The target was the protein RGF1 INDUCIBLE TRANSCRIPTION FACTOR 1-like from Magnolia sinica, possibly a single domain of it.

Target sequence: MHETARKNEKNIFCLDCYTSIYPHCLSLHRSHRLLQIRRYVYHDVIQLDDLEKLIDCNFVQSYTTNKAKVVFLNHRPQSRPFKSSGNSCYTCERSLQDPYIFCSLFCKVTTIN

Starting minibinder: MGEELKESIIEDVRGVVVTLLNSKDTSPSVYRAPKILTRIRHGVRRDSASKEELQEMVRDTIKIVKESKTLSDATKAEALRILAMLYKRVSQ

This is the structural model for those sequences.
């Protein structure tokens, strides 16, 4: 890849490698399942509509933006200890709404795989 | 408890979660088991659960799996095999 000028960000997530990649690395992942990473309030997200085409999204908490439903790519720090609701992310312990098990895509895929 | 025992317990818990989630069963009773398993994992990692609390949570999980009307016999057998081992380990 000799063209590097347009995108110098890892803005593609590879579901088969569990890693973010640069657009110029796409040729290494031609047969892989790829998702566009987007930004939401300083955090990376995946649009739920795109994700549901590729994997079962049951149990991963989604969030509604003014544009679409999204899933966070990575867990986010939580500023307060868990409260008495009893539901937290299996992987990182962030508080969740019922009936979710994972707060983010990465928490699910690293636990299941 | 010792670090090696903690790691074995956490891997057993993960094994049951994976077994249940790979079944693709979305009934409400199946949601309850992963929630209890999450509490077991965190209680072990943080040294915040007693032996008696861990034993109770494992027994509750066993009951949910046994009483499920939607899990296949194969899924039940695998989950219960791991849960039996988990019970022995939390009881040490």
């Amino acid at each position: 890849m000799h063209e590097t000028a347009r995108k110098n960000e890892k803005n593609i997530f590879c579901l088969d490698c569990y890693t973010s990649i640069y657009p110029h690395c796409l040729s290494l992942h031609r047969s892989h399942r790829l998702l566009q990473i987007r930004r939401y309030v300083y955090h990376d997200v995946i649009q739920l509509d795109d994700l549901e085409k590729l994997i079962d999204c049951n149990f991963v908490q989604s969030y509604t933006t003014n544009k679409a439903k999204v899933v966070f790519l990575n867990h986010r720090p939580q500023s307060r200890p868990f409260k008495s609701s009893g539901n937290s992310c299996y992987t990182c312990e962030r508080s969740l709404q019922d009936p979710y098990i994972f707060c983010s895509l990465f928490c699910k895929v690293t636990t299941i795989n | 408890m010792g670090e090696e025992l903690k790691e074995s317990i956490i891997e057993d818990v993960r094994g049951v979660v994976v077994t249940l989630l790979n079944s693709k069963d979305t009934s409400p009773s199946v949601y309850r088991a992963p929630k209890i398993l999450t509490r077991i994992r965190h209680g072990v990692r943080r040294d915040s659960a007693s032996k008696e609390e861990l034993q109770e949570m494992v027994r509750d999980t066993i009951k949910i799996v046994k009483e499920s009307k939607t899990l296949s016999d194969a899924t039940k057998a695998e989950a219960l095999r791991i849960l039996a081992m988990l019970y022995k380990r939390v009881s040490q």

Every structure and effect on binding described here was predicted by computer, not measured.

The first mutant of the binder combined p.Lys24Ile and p.Arg46Gln. Lys24, in a loop, had no lasting hold on the target, while Arg46, in helix 2, formed a salt bridge with target Glu93. Predicted affinity was much lower than for the starting design. Ile24 only grazed target Asp56, Gln46 had no stable partner, and binder His42 reached target Phe82 but left Cys89 and Tyr90. Losing the charge pair may have loosened helix 2.

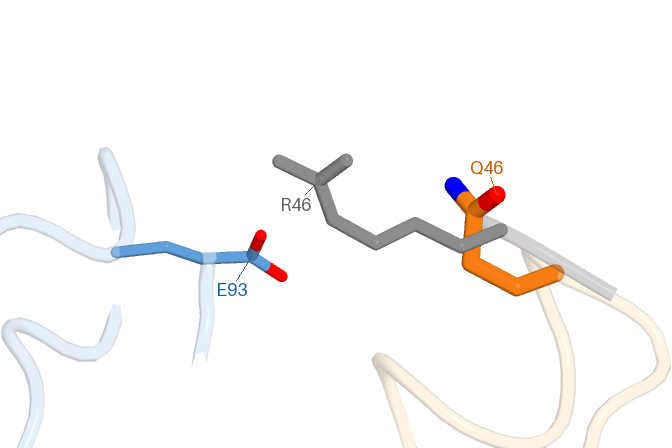
Close-up of p.Arg46Gln by target Glu93, with the old side chain gray, the new one orange and target residues blue. Each close-up shows one of several predicted models, with close polar atoms joined by dashes; the text goes by what most predictions agree on, which may be fewer bonds.

Next came p.Arg14Leu with p.Tyr31Gln. Arg14, in helix 1, hydrogen-bonded through its backbone to target Tyr90 and also bonded to the backbone of target Thr111; Tyr31, in helix 2, lay against target Phe59 and Pro99. Predicted affinity decreased. Leu14 touched Tyr90 without either bond, Gln31 kept only Pro99, and other helix 1 contacts fell away. Leucine's side chain cannot donate a hydrogen bond, which may have cost that helix an anchor.

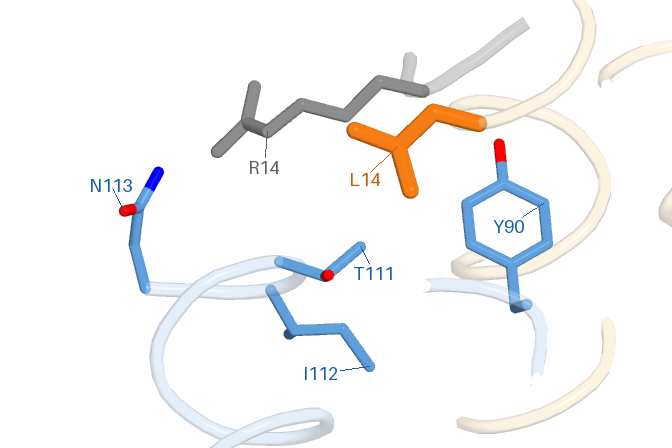
The p.Arg14Leu change beside target Tyr90, Thr111 and Ile112.

The changes p.Val13Ala and p.Arg41Pro altered two neighbors of target Tyr90. Val13 rested on it from helix 1, and Arg41 did so from helix 2 while hydrogen-bonding to the target backbone at Tyr90 and Thr91. The pair was predicted to diminish binding greatly. Both new residues scarcely reached Tyr90, and binder Arg45 lost its salt bridge to target Glu93. Alanine offers little surface, and proline probably strained the helix besides removing a donor.

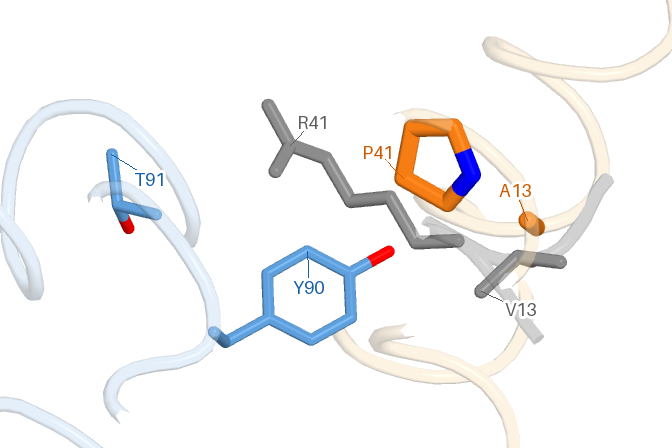
The p.Val13Ala and p.Arg41Pro changes with target Tyr90 and Thr91.

In the mutant carrying p.Arg41Met and p.Arg45Phe, hydrophobic residues replaced the arginines that bonded to the target backbone and paired with target Glu93, respectively. Predicted affinity decreased sharply. Met41 still lay along target Tyr90 but made no hydrogen bond, and Phe45 found no consistent contact. This patch of backbone and carboxylate seemed to need polar partners.

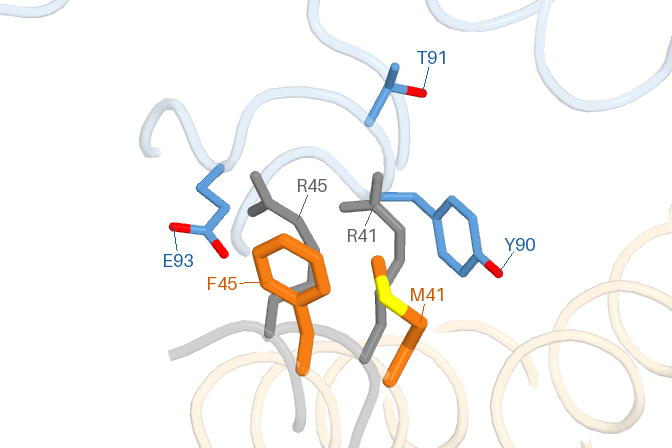
Target Tyr90, Thr91 and Glu93 around p.Arg41Met and p.Arg45Phe.

Another mutant paired p.Tyr31Phe with p.Hisa42Asn's site change, p.His42Asn. Tyr31 covered target Phe59 and Pro99, while His42, in helix 2, touched target Tyr90 and Glu93 and hydrogen-bonded to Glu93 and the Cys89 backbone. Predicted affinity was far lower, and the binder could not be placed reliably on the target. Asparagine may have been too short to span histidine's partners, though there were no dependable contacts to check this against.

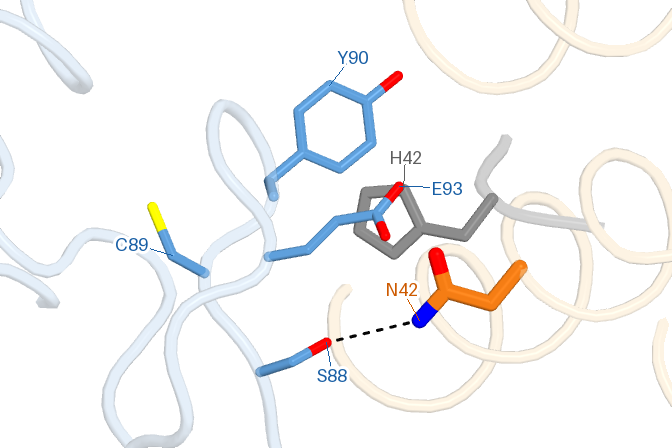
The p.His42Asn change near target Cys89, Tyr90 and Glu93.

The changes p.Ile10Met and p.Thr38Asp were then made together. Ile10, in helix 1, only brushed target Tyr90, whereas Thr38, in helix 2, sat against it. Predicted affinity decreased greatly, again without a trustworthy model of the complex. A charge pressed against an aromatic ring could be costly to bury, but that remained a guess.

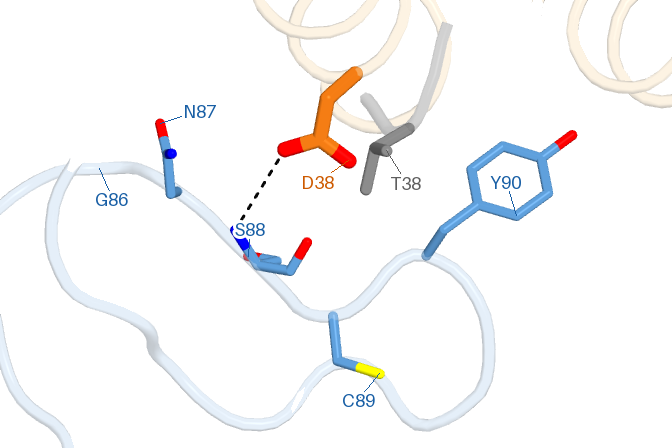
Close-up of p.Thr38Asp with the target stretch from Gly86 to Tyr90.

The next mutant carried p.Lys35Gln and p.Arg41Lys. Lys35, in helix 2, touched target Asn87 and formed a salt bridge with Asp98; Arg41 lay on target Tyr90 and bonded to the backbone there and at Thr91. Predicted affinity was higher, and with both changes this became the best design so far. Gln35 kept Asn87 and hydrogen-bonded to Asp98, while Lys41 retained the contact and backbone bond with Tyr90. Both still suited their polar partners, but the contacts did not explain the gain.

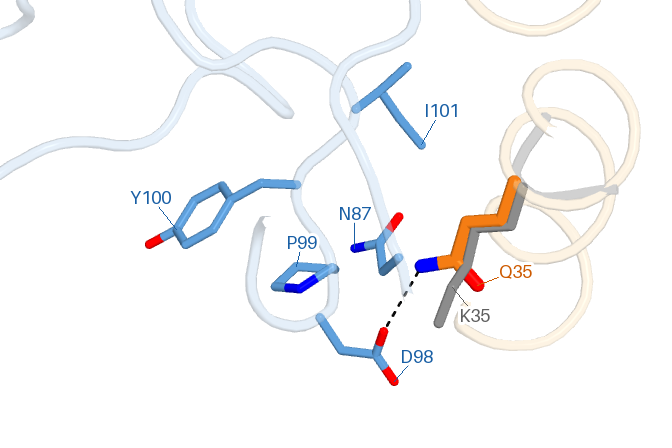
The p.Lys35Gln change beside target Asn87 and Asp98.

On that background, p.Tyr31Glu and p.Gln35Met replaced the ring lying over target Phe59 and Pro99 and the amide that met target Asn87 and Asp98. Predicted affinity was essentially unchanged, and neither change was kept. Glu31 touched only Pro99, while Met35 stretched across Asn87, Asp98 and Pro99. Methionine's reach may have made up for the lost hydrogen bond, and the ring at position 31 appeared dispensable.

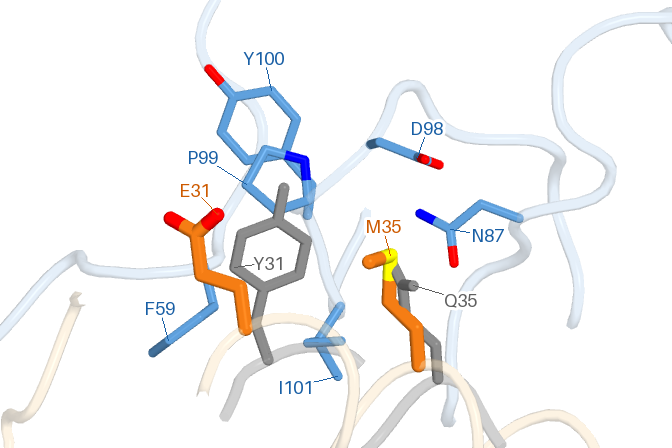
The p.Tyr31Glu and p.Gln35Met changes with target Phe59, Asn87, Asp98 and Pro99.

With p.Gln35Leu and p.Thr38Ser, the residues altered were the hydrogen-bond partner of target Asp98 and the threonine against target Tyr90. Predicted affinity was much lower than for the best design so far. Leu35 reached only target Asn87, and although Ser38 still touched Tyr90, binder His42 no longer did. Leucine's shorter reach or the loss of threonine's methyl group could each have loosened the fit.

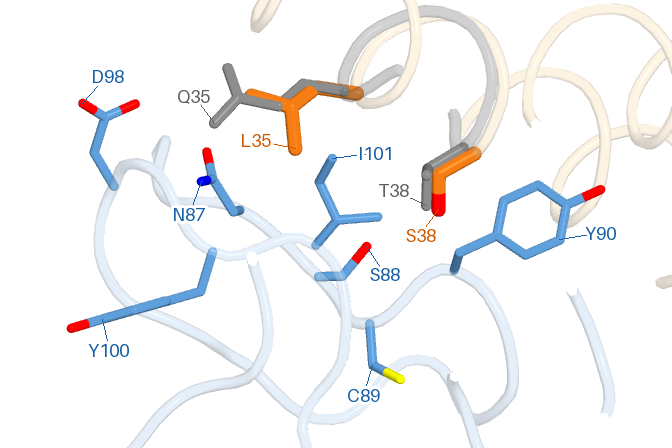
Target Asn87, Tyr90 and Asp98 near p.Gln35Leu and p.Thr38Ser.

The combination of p.Arg14Leu and p.Arg46Ile exchanged the arginine bonded to target Tyr90 and Thr111 and the one paired with target Glu93. It was predicted to diminish binding severely, and no reliable bound arrangement emerged. Removing a polar anchor from each helix was a plausible cause, consistent with the earlier mutants at these positions.

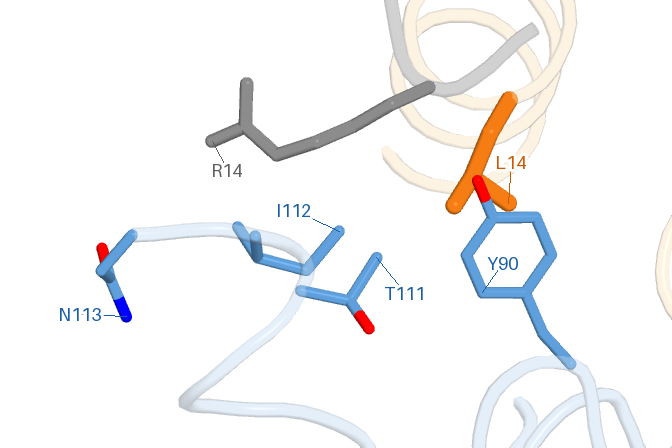
The p.Arg14Leu variant laid onto the earlier design's pose, with target Tyr90, Thr111 and Ile112.

The following mutant had p.Gln35Val and p.Lys41Met, at positions that hydrogen-bonded to target Asp98 and the target Tyr90 backbone, respectively. Predicted affinity decreased. Val35 touched target Pro99 instead of Asn87 and Asp98, and Met41 lay on Tyr90 without bonding to it. Methionine has roughly lysine's shape but no amino group, so lost polar contacts at either site probably mattered.

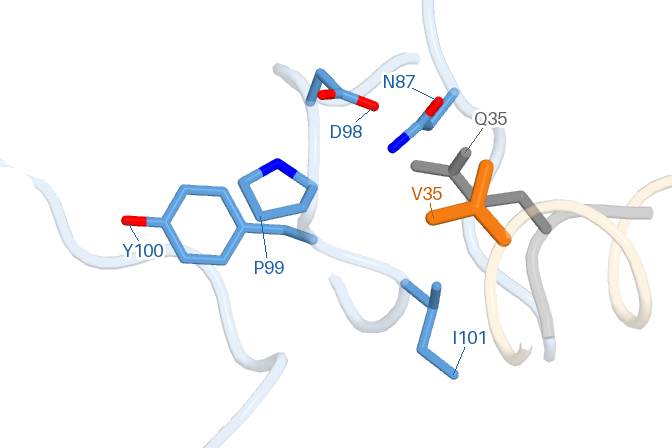
Close-up of p.Gln35Val with target Asn87, Asp98 and Pro99.

Then p.Tyr31Phe was combined with p.Lys41Leu. Tyr31 rested on target Phe59 and Pro99, and Lys41 both touched target Tyr90 and bonded to its backbone. Predicted affinity was far lower. Phe31 preserved the tyrosine's contacts, while Leu41 kept only nonpolar contact with Tyr90. The missing backbone bond was the visible difference, although a cost from Phe31 could not be excluded.

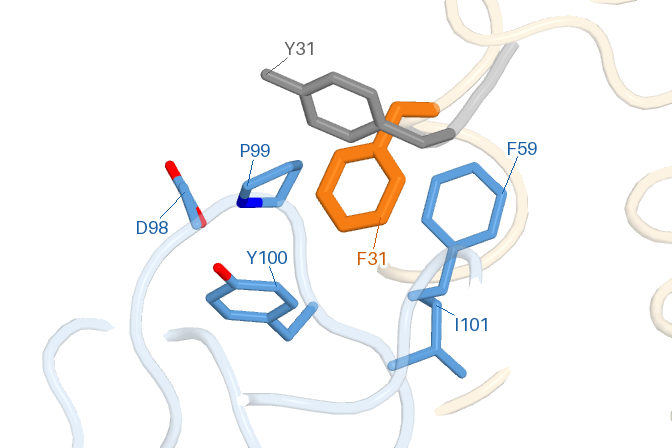
The p.Tyr31Phe change by target Phe59 and Pro99.

Another pairing joined p.Val17Ile to p.Lys41Leu. Val17, in helix 1, met target Tyr90, the same residue that Lys41 touched and bonded to. Here predicted affinity decreased steeply. Ile17 and Leu41 both contacted Tyr90, but the bond from position 41 was gone, and binder Val13 and Arg14 lost their interactions with that tyrosine. The extra bulk at position 17 may have nudged helix 1 away.

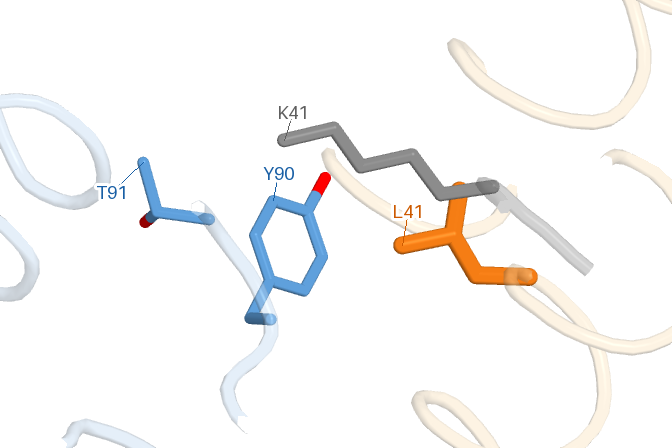
The p.Lys41Leu change next to target Tyr90 and Thr91.

The changes p.Val18Ile and p.Gln35Ala involved a helix 1 valine resting on target Ile112 and the glutamine beside target Asn87 and Asp98. They were predicted to diminish binding. Ile18 made only glancing contact with target Thr111 and Ile112, as did Ala35 with target Asn87 and Ile101. Alanine was presumably too short to reach Asp98, and helix 1 also lost some of its hold on target Tyr90.

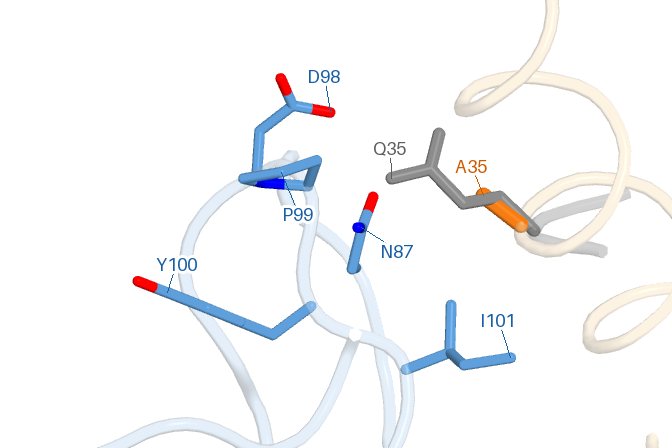
Target Asn87, Asp98 and Ile101 around p.Gln35Ala.

In the next mutant, p.Thr26Asp altered a loop residue lying against target Asn58 and Phe59, and p.Thr38Ile altered the threonine on target Tyr90. Predicted affinity was much lower. Asp26 had no lasting contact, and while Ile38 still met Tyr90, binder Val13 and His42 lost touch with it. Isoleucine may have crowded a site sized for threonine, and aspartate was probably a poor neighbor for Phe59.

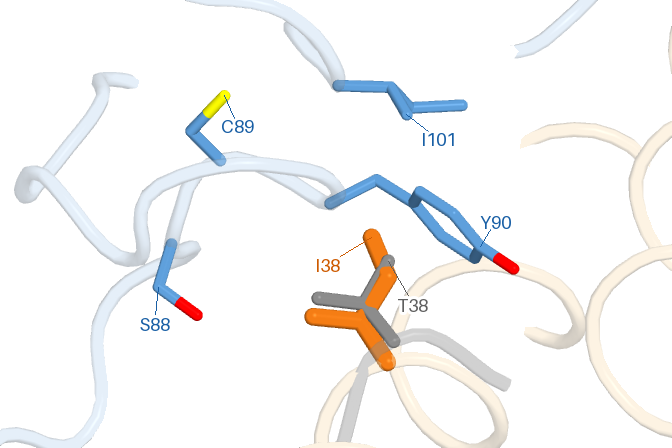
Close-up of p.Thr38Ile with target Ser88, Cys89, Tyr90 and Ile101.

The changes p.Thr26His and p.His42Asn followed. Thr26 touched target Asn58 and Phe59; His42 now bonded to the target backbone at Cys89 and Tyr90 as well as to Glu93. Predicted affinity decreased. His26 gained a hydrogen bond to Asn58 but left Phe59, and Asn42 merely touched Glu93. The new loop bond apparently could not repay the loss of the histidine's network.

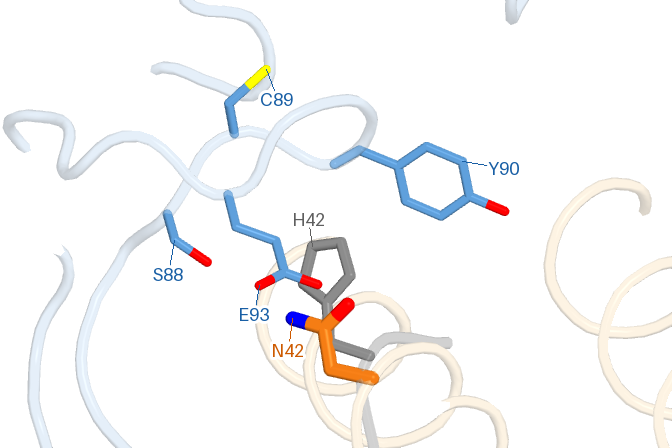
The p.His42Asn change with target Ser88, Cys89, Tyr90 and Glu93.

A further mutant combined p.Tyr31Ala and p.Pro34Leu in helix 2. Tyr31 lay over target Phe59 and Pro99, and Pro34 touched target Ile101. The pair was predicted to boost binding, and both changes entered the best design so far. Ala31 only skimmed the target, but Leu34 contacted both Phe59 and Ile101, and binder Lys24 settled against target Asp56. Leucine may have filled the hydrophobic patch in room vacated by tyrosine, and replacing proline may have steadied the helix; neither change was tested alone.

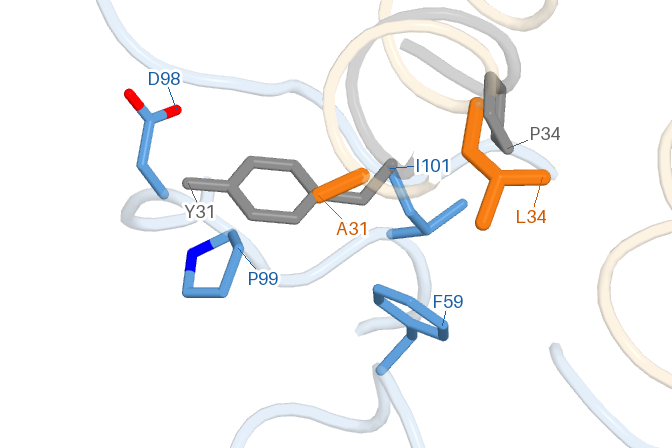
The p.Tyr31Ala and p.Pro34Leu changes with target Phe59, Pro99 and Ile101.

From there, p.Leu34Gln and p.Lys41Gln replaced the leucine spanning target Phe59 and Ile101 and the lysine bonded to the target Tyr90 backbone. Predicted affinity was far lower. Gln34 kept only Ile101, and binder Lys24 lost a salt bridge to target Asp56. Gln41 preserved the backbone bond and added another to Tyr90, so hydrogen bonding there was not sufficient. A polar group on the hydrophobic patch, or the missing charge at position 41, could have been responsible.

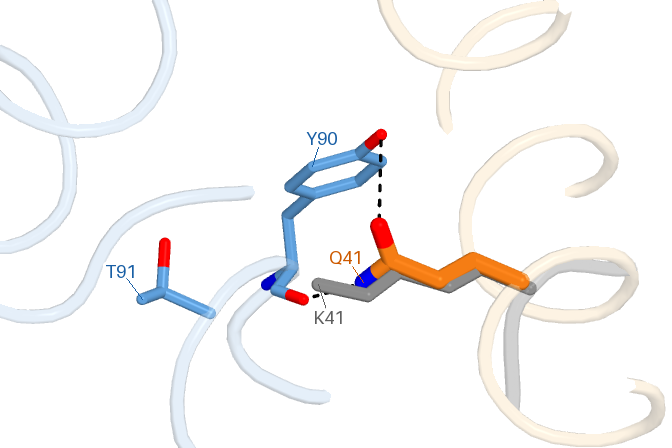
The p.Lys41Gln change beside target Tyr90 and Thr91.

The changes p.Val17Ile and p.Leu21Met both lay in helix 1, where Val17 touched target Tyr90 and Leu21 nestled among target Phe59, Phe102 and Ile112. Predicted affinity decreased greatly. The new residues kept the same partners, but binder Val13 parted from Tyr90 and binder Thr26 from Phe59. Val13 had also lost that contact in the other Ile17 mutant, suggesting crowding, though the contacts only partly explained so large a drop.

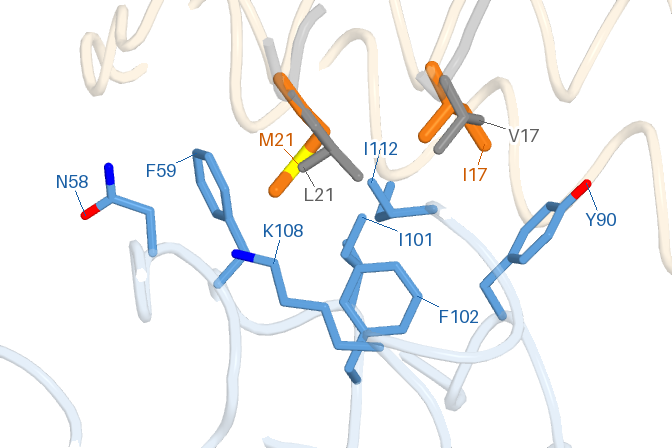
The p.Val17Ile and p.Leu21Met changes with target Phe59, Tyr90, Phe102 and Ile112.

The best design overall carried p.Tyr31Ala, p.Pro34Leu, p.Lys35Gln and p.Arg41Lys. Its predicted affinity was much higher than that of the starting design, and its interface was modelled with confidence.

Final sequence: MGEELKESIIEDVRGVVVTLLNSKDTSPSVARALQILTRIKHGVRRDSASKEELQEMVRDTIKIVKESKTLSDATKAEALRILAMLYKRVSQ

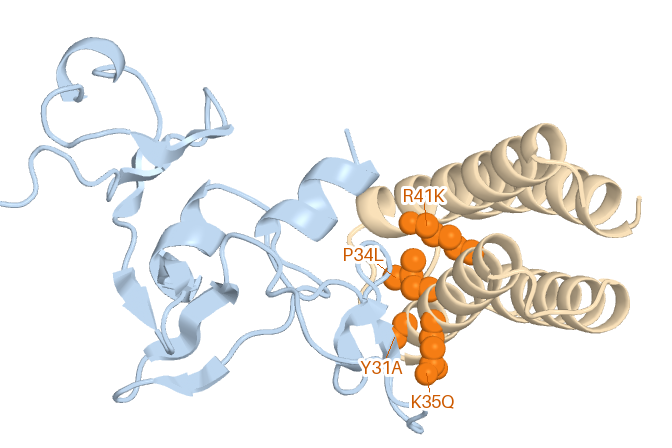
The whole final complex, with the target pale blue, the binder pale orange and the side chains that differ from the start as orange spheres.

The predictions favored a binder that fitted closely around target Tyr90, using compact side chains at binder Val13, Val17 and Thr38. Polar anchors surrounded this core: binder Arg14 bonded to target Tyr90 and Thr111, Lys41 to the Tyr90 backbone, His42 to the Cys89 backbone, and Arg46 paired with Glu93. On the hydrophobic patch formed by target Phe59, Ile101, Phe102 and Ile112, they favored leucines at binder positions 21 and 34, with alanine at 31 alongside. At the edges, binder Lys24 paired with target Asp56 and Thr26 lay against target Asn58 and Phe59. Binder position 35 suited a long, unbranched side chain such as glutamine, which in the final design bonded to target Asn87.

The predictions argued against hydrophobic replacements for the binder's polar anchors, proline at 41, asparagine at 42, extra bulk at 17, a polar residue at 34, and a different size or charge at 38. Because every mutant carried two changes, these preferences remained inferences, firmest where a position gave similar results with different partners.